Editing a minibinder against a Bacteroidota single-stranded DNA-binding protein

The starting design is a helical minibinder of 71 residues that lays its first two helices across strands and loops of the target, a single-stranded DNA-binding protein from Bacteroidota.

Target sequence: MNIIGRLTKDASLHTLGNGRQVVNFSIAVSEQYHGKEGQSIQRTEYFDCAYWISPGVAAILTKGALVELTGFVSARAWVRKDGEAVAGLKFHTSRIKLHQGGKKQQAALDTARHPATADINSQEDLPF

Starting binder sequence: GGGEEEEELSPEDRAMIMEELYDAMEIYERARRRGMYRMAREFWRQIRVLLEMLGRAYPLPDEVWEFLEAQ

This is the structural model for those sequences.
């Protein structure tokens, strides 16, 4: 399953006690459609994403970056400490493709001859 | 001991990794059952990474051992 959206803020790195890191980020996926009365309606869905395979990707995951994510979506609901029920969409990210950099990265890319599409997935030692 | 030491995971980090591990295991099995072998391989890679993050200091639950043995 693939989704395409823009980062709502710079990705964060969470450093574990053993020095390993996970990349956490949120993307906004927007679509526009017409209502029954012909008005333009925009719906935005937010996905909470985590990427465990390569923490170095956080450097290119900046606010506003346009990314394509490969993985699996799940809906999660839980009850917070105050008793409030909360629901959200979680995207289990297995691959990331950068289509367009964020504000800081966009300014750097504007000085380059062309932007590059990044494929940052690699793996060895698979069972099949 | 020598001069080599691996830092321990906090209980919070361990719980987070375990939750992600169970999720990845479910996704992997669902993908394999549906013939989505590319996705299954990608989530197997994620399972391996999560197990490496846990290290050898933490005993794995029986469900995880049974899953690994079935592969």
């Amino acid at each position: 399953m693939n989704i395409i959206g823009r980062l709502t803020k710079d990705a964060s790195l969470h450093t574990l006690g053993n020095g390993r890191q996970v990349v956490n980020f949120s993307i906004a996926v927007s679509e526009q459609y017409h209502g029954k009365e012909g008005q333009s309606i925009q719906r935005t869905e937010y996905f909470d994403c985590a990427y465990w395979i390569s923490p170095g990707v956080a450097a290119i995951l900046t606010k506003g970056a346009l990314v394509e994510l490969t993985g699996f979506v799940s809906a999660r609901a839980w009850v917070r400490k105050d008793g409030e029920a909360v629901a959200g969409l979680k995207f289990h990210t297995s691959r990331i493709k950068l289509h367009q950099g964020g504000k800081k990265q966009q300014a750097a890319l504007d000085t380059a001859r062309h932007p590059a599409t990044a494929d940052i997935n690699s793996q060895e030692d698979l069972p099949f | 001991g020598g001069g080599e030491e691996e830092e321990e995971l906090s209980p919070e980090d361990r719980a987070m990794i375990m939750e992600e591990l169970y999720d990845a295991m479910e996704i992997y099995e669902r993908a394999r059952r549906r013939g989505m072998y590319r996705m299954a391989r990608e989530f197997w890679r994620q399972i391996r990474v999560l197990l490496e993050m846990l290290g050898r200091a933490y005993p794995l639950p029986d469900e995880v051992w049974e899953f690994l043995e079935a592969q």

Binder I17, E20, V49, L50 and M53 gather around target W52, while binder I27 and F43 cover target F72 and H92. Binder E20 and D23 form salt bridges with target K90, and part of the second helix meets the target's C-terminal tail.

All structures and effects here come from computation, not from experiment. Each round edits the incumbent, the best design so far, and is compared with it.

1. What does E42D do to an acid that lies against target S94, hydrogen-bonds to it and forms a salt bridge with target R95? The edit is predicted to strengthen binding and is carried forward. D42 keeps its hold on S94, though the salt bridge is absent from this model. The shorter side chain may hold the hydrogen bond with less flexibility to give up.

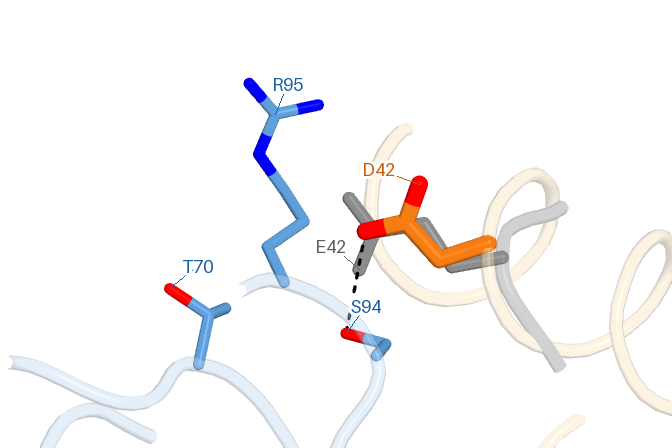
E42D beside target T70, S94 and R95, with the old side chain gray, the new one orange and target residues blue. The close-ups each come from a single predicted structure, whose polar contacts are dashed; the discussion ignores those that don't recur across predictions.

2. Binder M53 rests on target L16, R20 and W52, with a backbone hydrogen bond to target N18. How does M53F fare? It ranks higher and joins the incumbent. F53 keeps these contacts and reaches target Q21. Binder V49 now meets target I53, and binder R45 and E52 gain backbone-mediated hydrogen bonds to target S94 and R20, respectively. A broad, rigid ring probably fills this pocket better than a flexible chain.

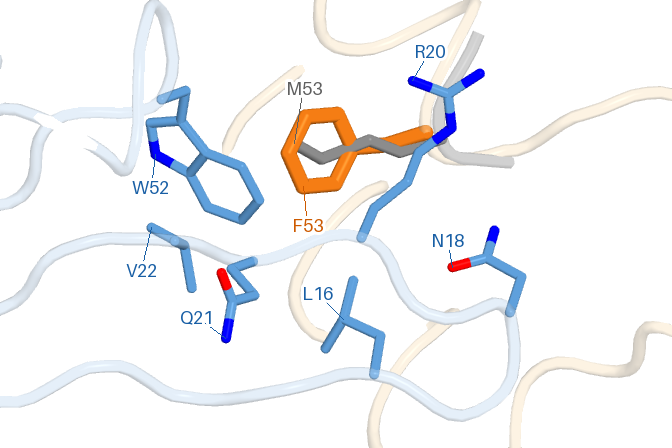
M53F among target L16, N18, R20, Q21, V22 and W52.

3. Does E19D matter, at a residue that only grazes target R76? The ranking is about the same, and E19 stays. The aspartate also just brushes R76, so acid length seems unimportant at this edge.

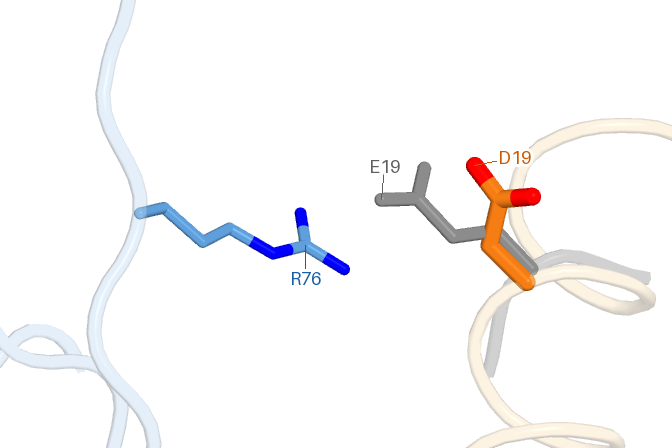
E19D near target R76.

4. What follows from I27V+R45L? Binder I27 covers target F72 and H92, and R45 touches target I53 and hydrogen-bonds to the backbone of target S94. The pair is predicted to weaken binding greatly. V27 no longer reaches H92, L45 keeps only I53, and binder F43 loses target F72. Looser packing over the aromatic patch is a plausible cause, but this round cannot separate the edits.

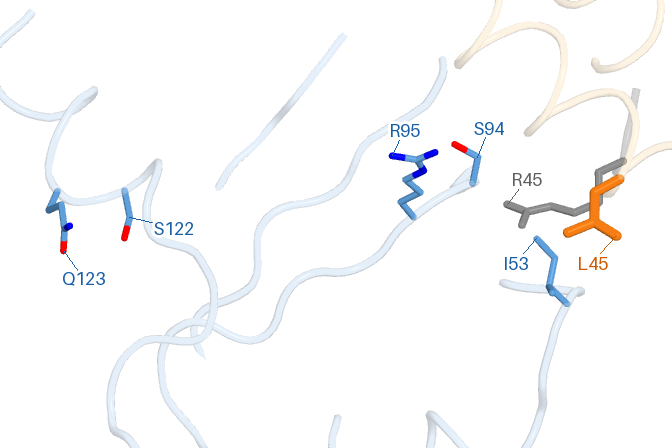
R45L with target I53, S94, R95, S122 and Q123.

5. Binder L50 leans on target W52, and binder E52 has a backbone hydrogen bond to target R20. What comes of L50I+E52R? Predicted binding is essentially unchanged, and the pair is left behind. Both contacts survive, and binder F53 adds one with target V22. Position 50 stays hydrophobic, and a backbone bond can plausibly outlast a reversal of side-chain charge.

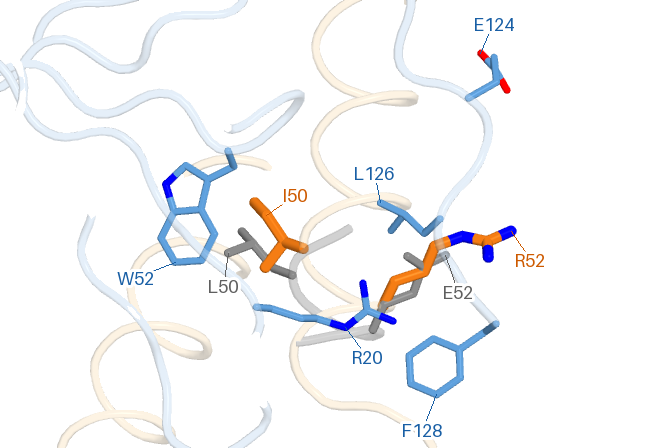
E52R and L50I with target R20, W52, E124, L126 and F128.

6. How does R45Q affect a position that touches target I53 and hydrogen-bonds to the target S94 backbone? It ranks level with the incumbent, which keeps R45. Q45 retains I53 but loses the hydrogen bond, and binder D23 loses a salt bridge to target R76. Neither bond appears essential, which shifts suspicion in round 4 toward the valine or the leucine itself.

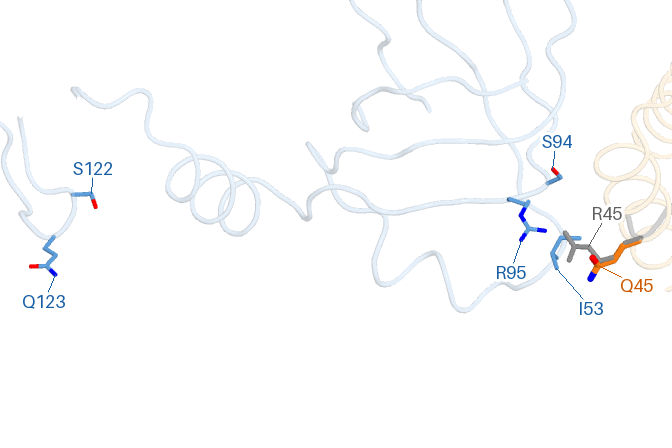
R45Q with target I53, S94, R95, S122 and Q123.

7. Binder F53 sits among target L16, R20, Q21 and W52, its backbone bonded to target N18. What happens with F53Q? The design ranks far lower. Q53 loses Q21, and the hydrogen bonds that binder R45 and E52 gained in round 2 disappear. A polar amide is probably a poor partner for the leucine and tryptophan lining this pocket.

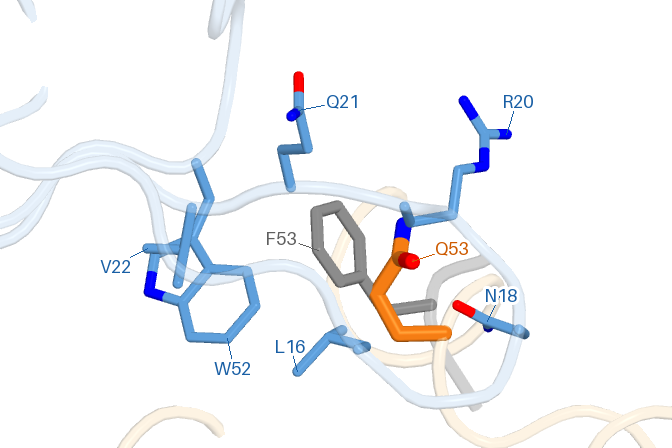
F53Q among target L16, N18, R20, Q21, V22 and W52.

8. And F53H, which puts a different ring among those same target residues? This is predicted to destabilize the complex severely. H53 trades packing against target Q21 for a hydrogen bond to its backbone, while binder D23 and R45 lose their links to target R76 and S94. With methionine, phenylalanine, glutamine and histidine compared, the pocket appears to want nonpolar bulk, which a hydrogen bond does not replace.

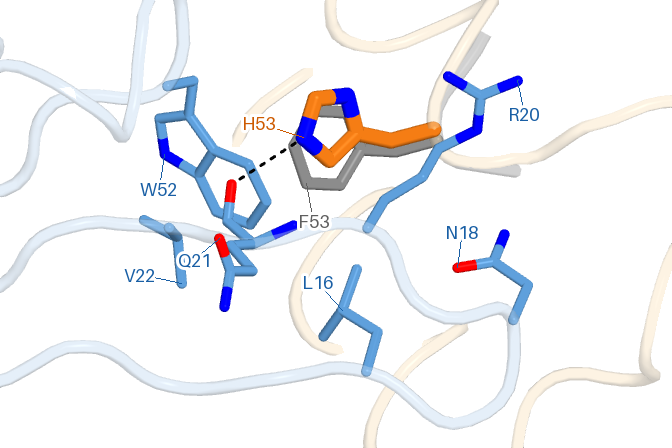
F53H among target L16, N18, R20, Q21, V22 and W52.

9. Binder E20 lies against target W52, and V49 against target W52 and I53. What is the effect of E20F+V49L? Predicted binding is much weaker. Yet L49 keeps its partners, F20 spreads over target A50, W52, K90 and H92, and binder E19 and D23 find new polar contacts. Against that, binder I17 leaves target L16, and the D23 and R45 links to target R76 and S94 go. The added bulk may shift the helices, or the acid may be missed near K90; neither edit is tested alone.

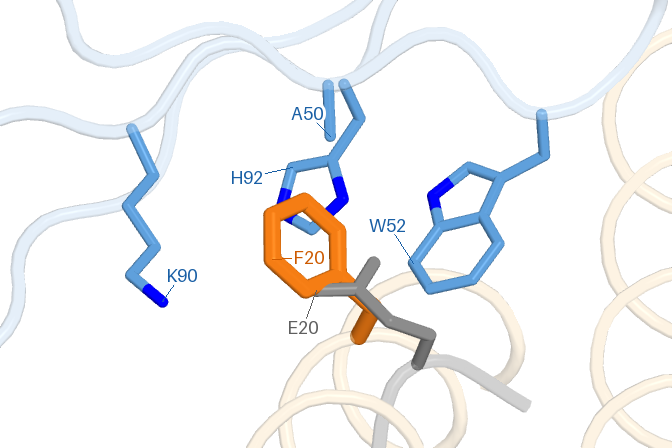
E20F with target A50, W52, K90 and H92.

10. What about M36D, in a binder loop with no lasting target contact? The ranking hardly moves, and M36 is retained. D36 is likewise clear of the target, so its charge probably just faces solvent.

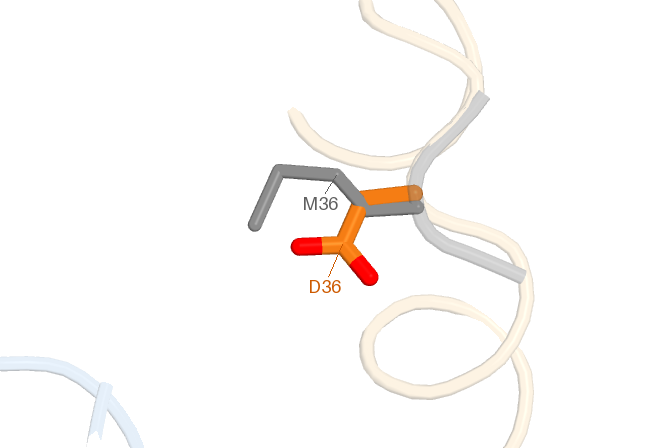
M36D, with no target residue near enough to draw.

11. Binder I17 nestles against target L16 and W52. How does the site take I17F? The design ranks far lower. No reliable bound arrangement emerges, so new contacts cannot be read. The ring may be too large for the space between these residues.

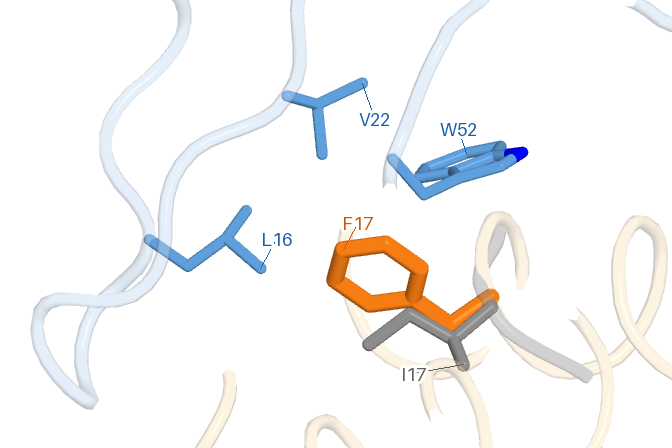
I17F with target L16, V22 and W52.

12. What does I27E do where isoleucine covers target F72 and H92? It is predicted to weaken binding sharply. E27 touches only F72, and the first helix changes partners: binder E20 gains a hydrogen bond to target W52 and contact with H92, D23 leaves H92 and target R76 for F72, and D13 loses its hydrogen bond to target H14. A charge against an aromatic face is probably costly, since it must shed water.

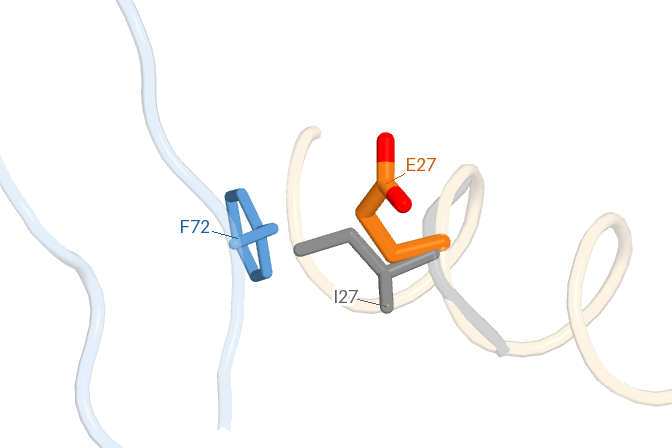
I27E beside target F72, with the old binder laid onto the new pose.

13. Back at the isoleucine touching target L16 and W52, how does I17M compare? The complex is predicted to be much less stable. M17 keeps both partners, so its own contacts do not explain the drop. Elsewhere, binder F43, R45 and V49 lose target F72, S94 and I53, respectively, although binder E52 settles against target R20. Taken with I17F, this suggests that isoleucine's compact, branched shape helps seat the binder.

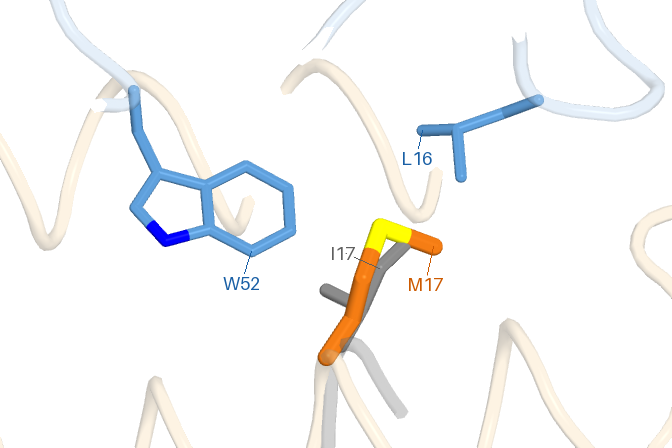
I17M with target L16 and W52.

14. Binder D13 hydrogen-bonds to target H14 and touches target L16, while Q46 only skims target W52, I53 and T93. Where does D13E+Q46I land? It ranks higher, and both edits enter the incumbent. E13 keeps L16 and swaps H14 for the backbone of target G17, and I46 sits against target I53 and S94. Binder M16, I17 and F43 give up target W52, L16 and S94, respectively. Longer reach at 13 and nonpolar filling at 46 could each help, so the credit belongs to the pair.

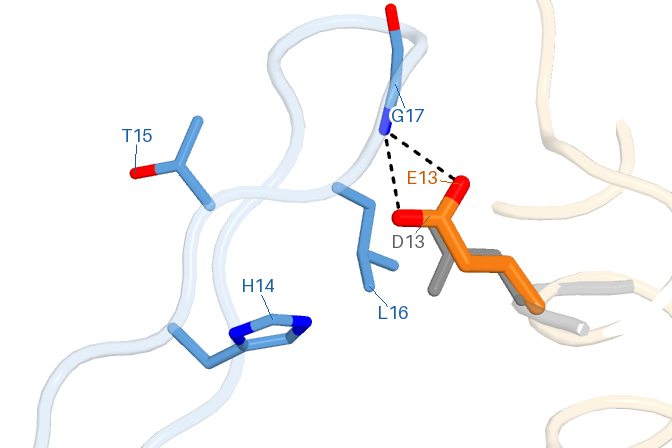
D13E with target H14, T15, L16 and G17.

15. What results from E20D+I27V? Binder E20 lies on target W52 and forms a salt bridge with target K90, and I27 spans target F72 and H92. The pair is predicted to weaken binding. D20 keeps its contacts and adds a hydrogen bond to W52, and binder D23 gains one to H92. However, V27 again misses H92, while binder M39 and V49 lose target F72 and I53. The echo of round 4 implicates valine without isolating it.

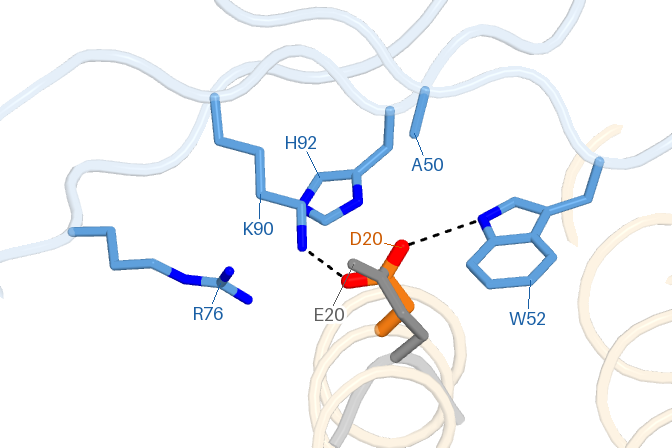
E20D with target A50, W52, R76, K90 and H92.

16. Binder E8 brushes target G17 and N18, and D62, in the third helix, makes no persistent target contact. Does E8G+D62P change anything? Predicted binding stays about level, and neither edit is kept. G8 remains at the fringe and P62 away from the target, which probably explains the indifference.

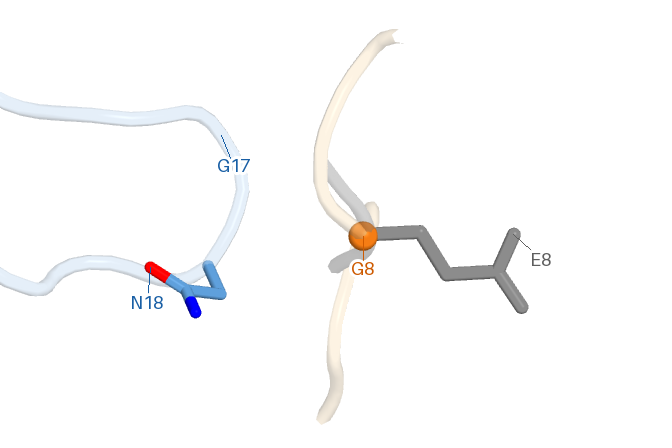
E8G near target G17 and N18.

17. What does D62P do alone, at that same site off the interface? It too ranks alongside the incumbent and is set aside. The proline gains no contact, and its tolerance suggests that round 16 was not hiding two opposing effects.

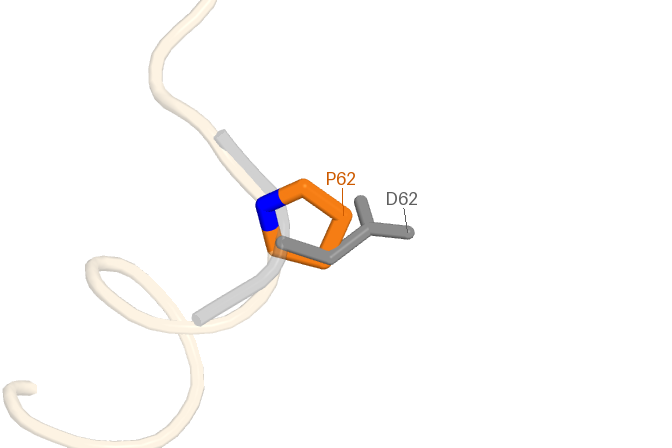
D62P, with no target residue close enough to show.

18. Binder R56 lies in a loop without a regular target partner. How does R56P turn out? The predicted stability of the complex is little changed, and R56 remains. P56 also stays off the target, and the loop seems to accept its restricted backbone.

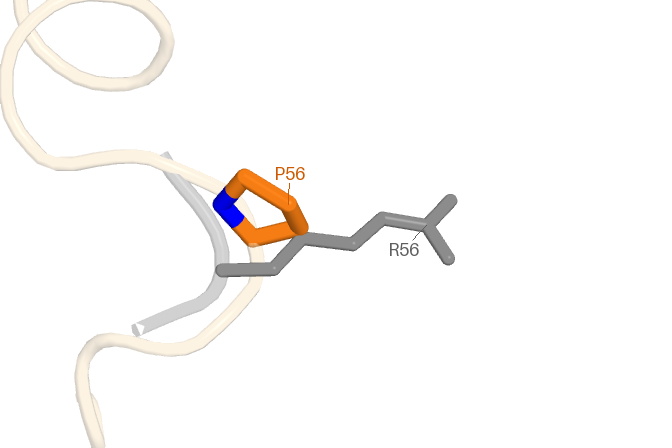
R56P, with no target residue within drawing range.

19. What does E20L do to the residue that lies on target W52 and pairs with target K90? It ranks far lower. The model yields no trustworthy placement, so contacts cannot be assigned. Leucine cannot pair with lysine, and this result, along with the rounds containing E20F and E20D, is consistent with a need for an acid here.

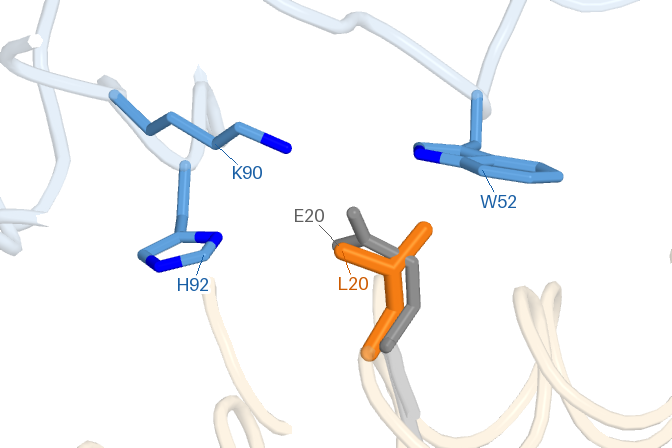
E20L with target W52, K90 and H92.

The best design overall is the incumbent from round 14, carrying D13E+E42D+Q46I+M53F. It ranks far higher than the start, and its interface is predicted with confidence.

Final binder sequence: GGGEEEEELSPEERAMIMEELYDAMEIYERARRRGMYRMARDFWRIIRVLLEFLGRAYPLPDEVWEFLEAQ

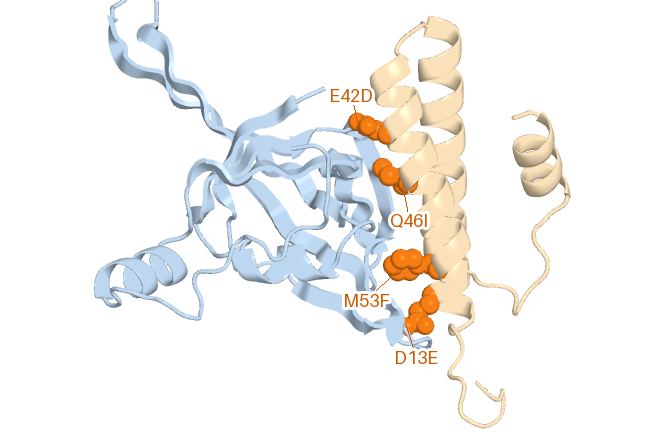
The whole final complex, with the target pale blue, the binder pale orange and side chains that differ from the start as orange spheres.

The predictions favor a binder that covers two largely nonpolar patches on this target. Around target L16, W52 and I53, they favor phenylalanine at binder position 53 and isoleucine at 17, supported by aliphatic side chains at 46, 49 and 50. Over target F72 and H92, they favor isoleucine at 27, flanked by M39 and F43.

Acids supply the main polar contacts. Binder E20 pairs with target K90, E19 and D23 with target R76, and D42 with target S94 and, in the final model, R95. Binder E13 reaches the target G17 backbone, though its benefit is seen only together with I46.

The computed results argue against polar side chains at 53, a charge or probably a shorter side chain at 27, phenylalanine or methionine at 17, and nonpolar replacements for E20. Binder positions 8, 36, 56 and 62, at or beyond the rim, tolerate the edits tried but show no predicted gain.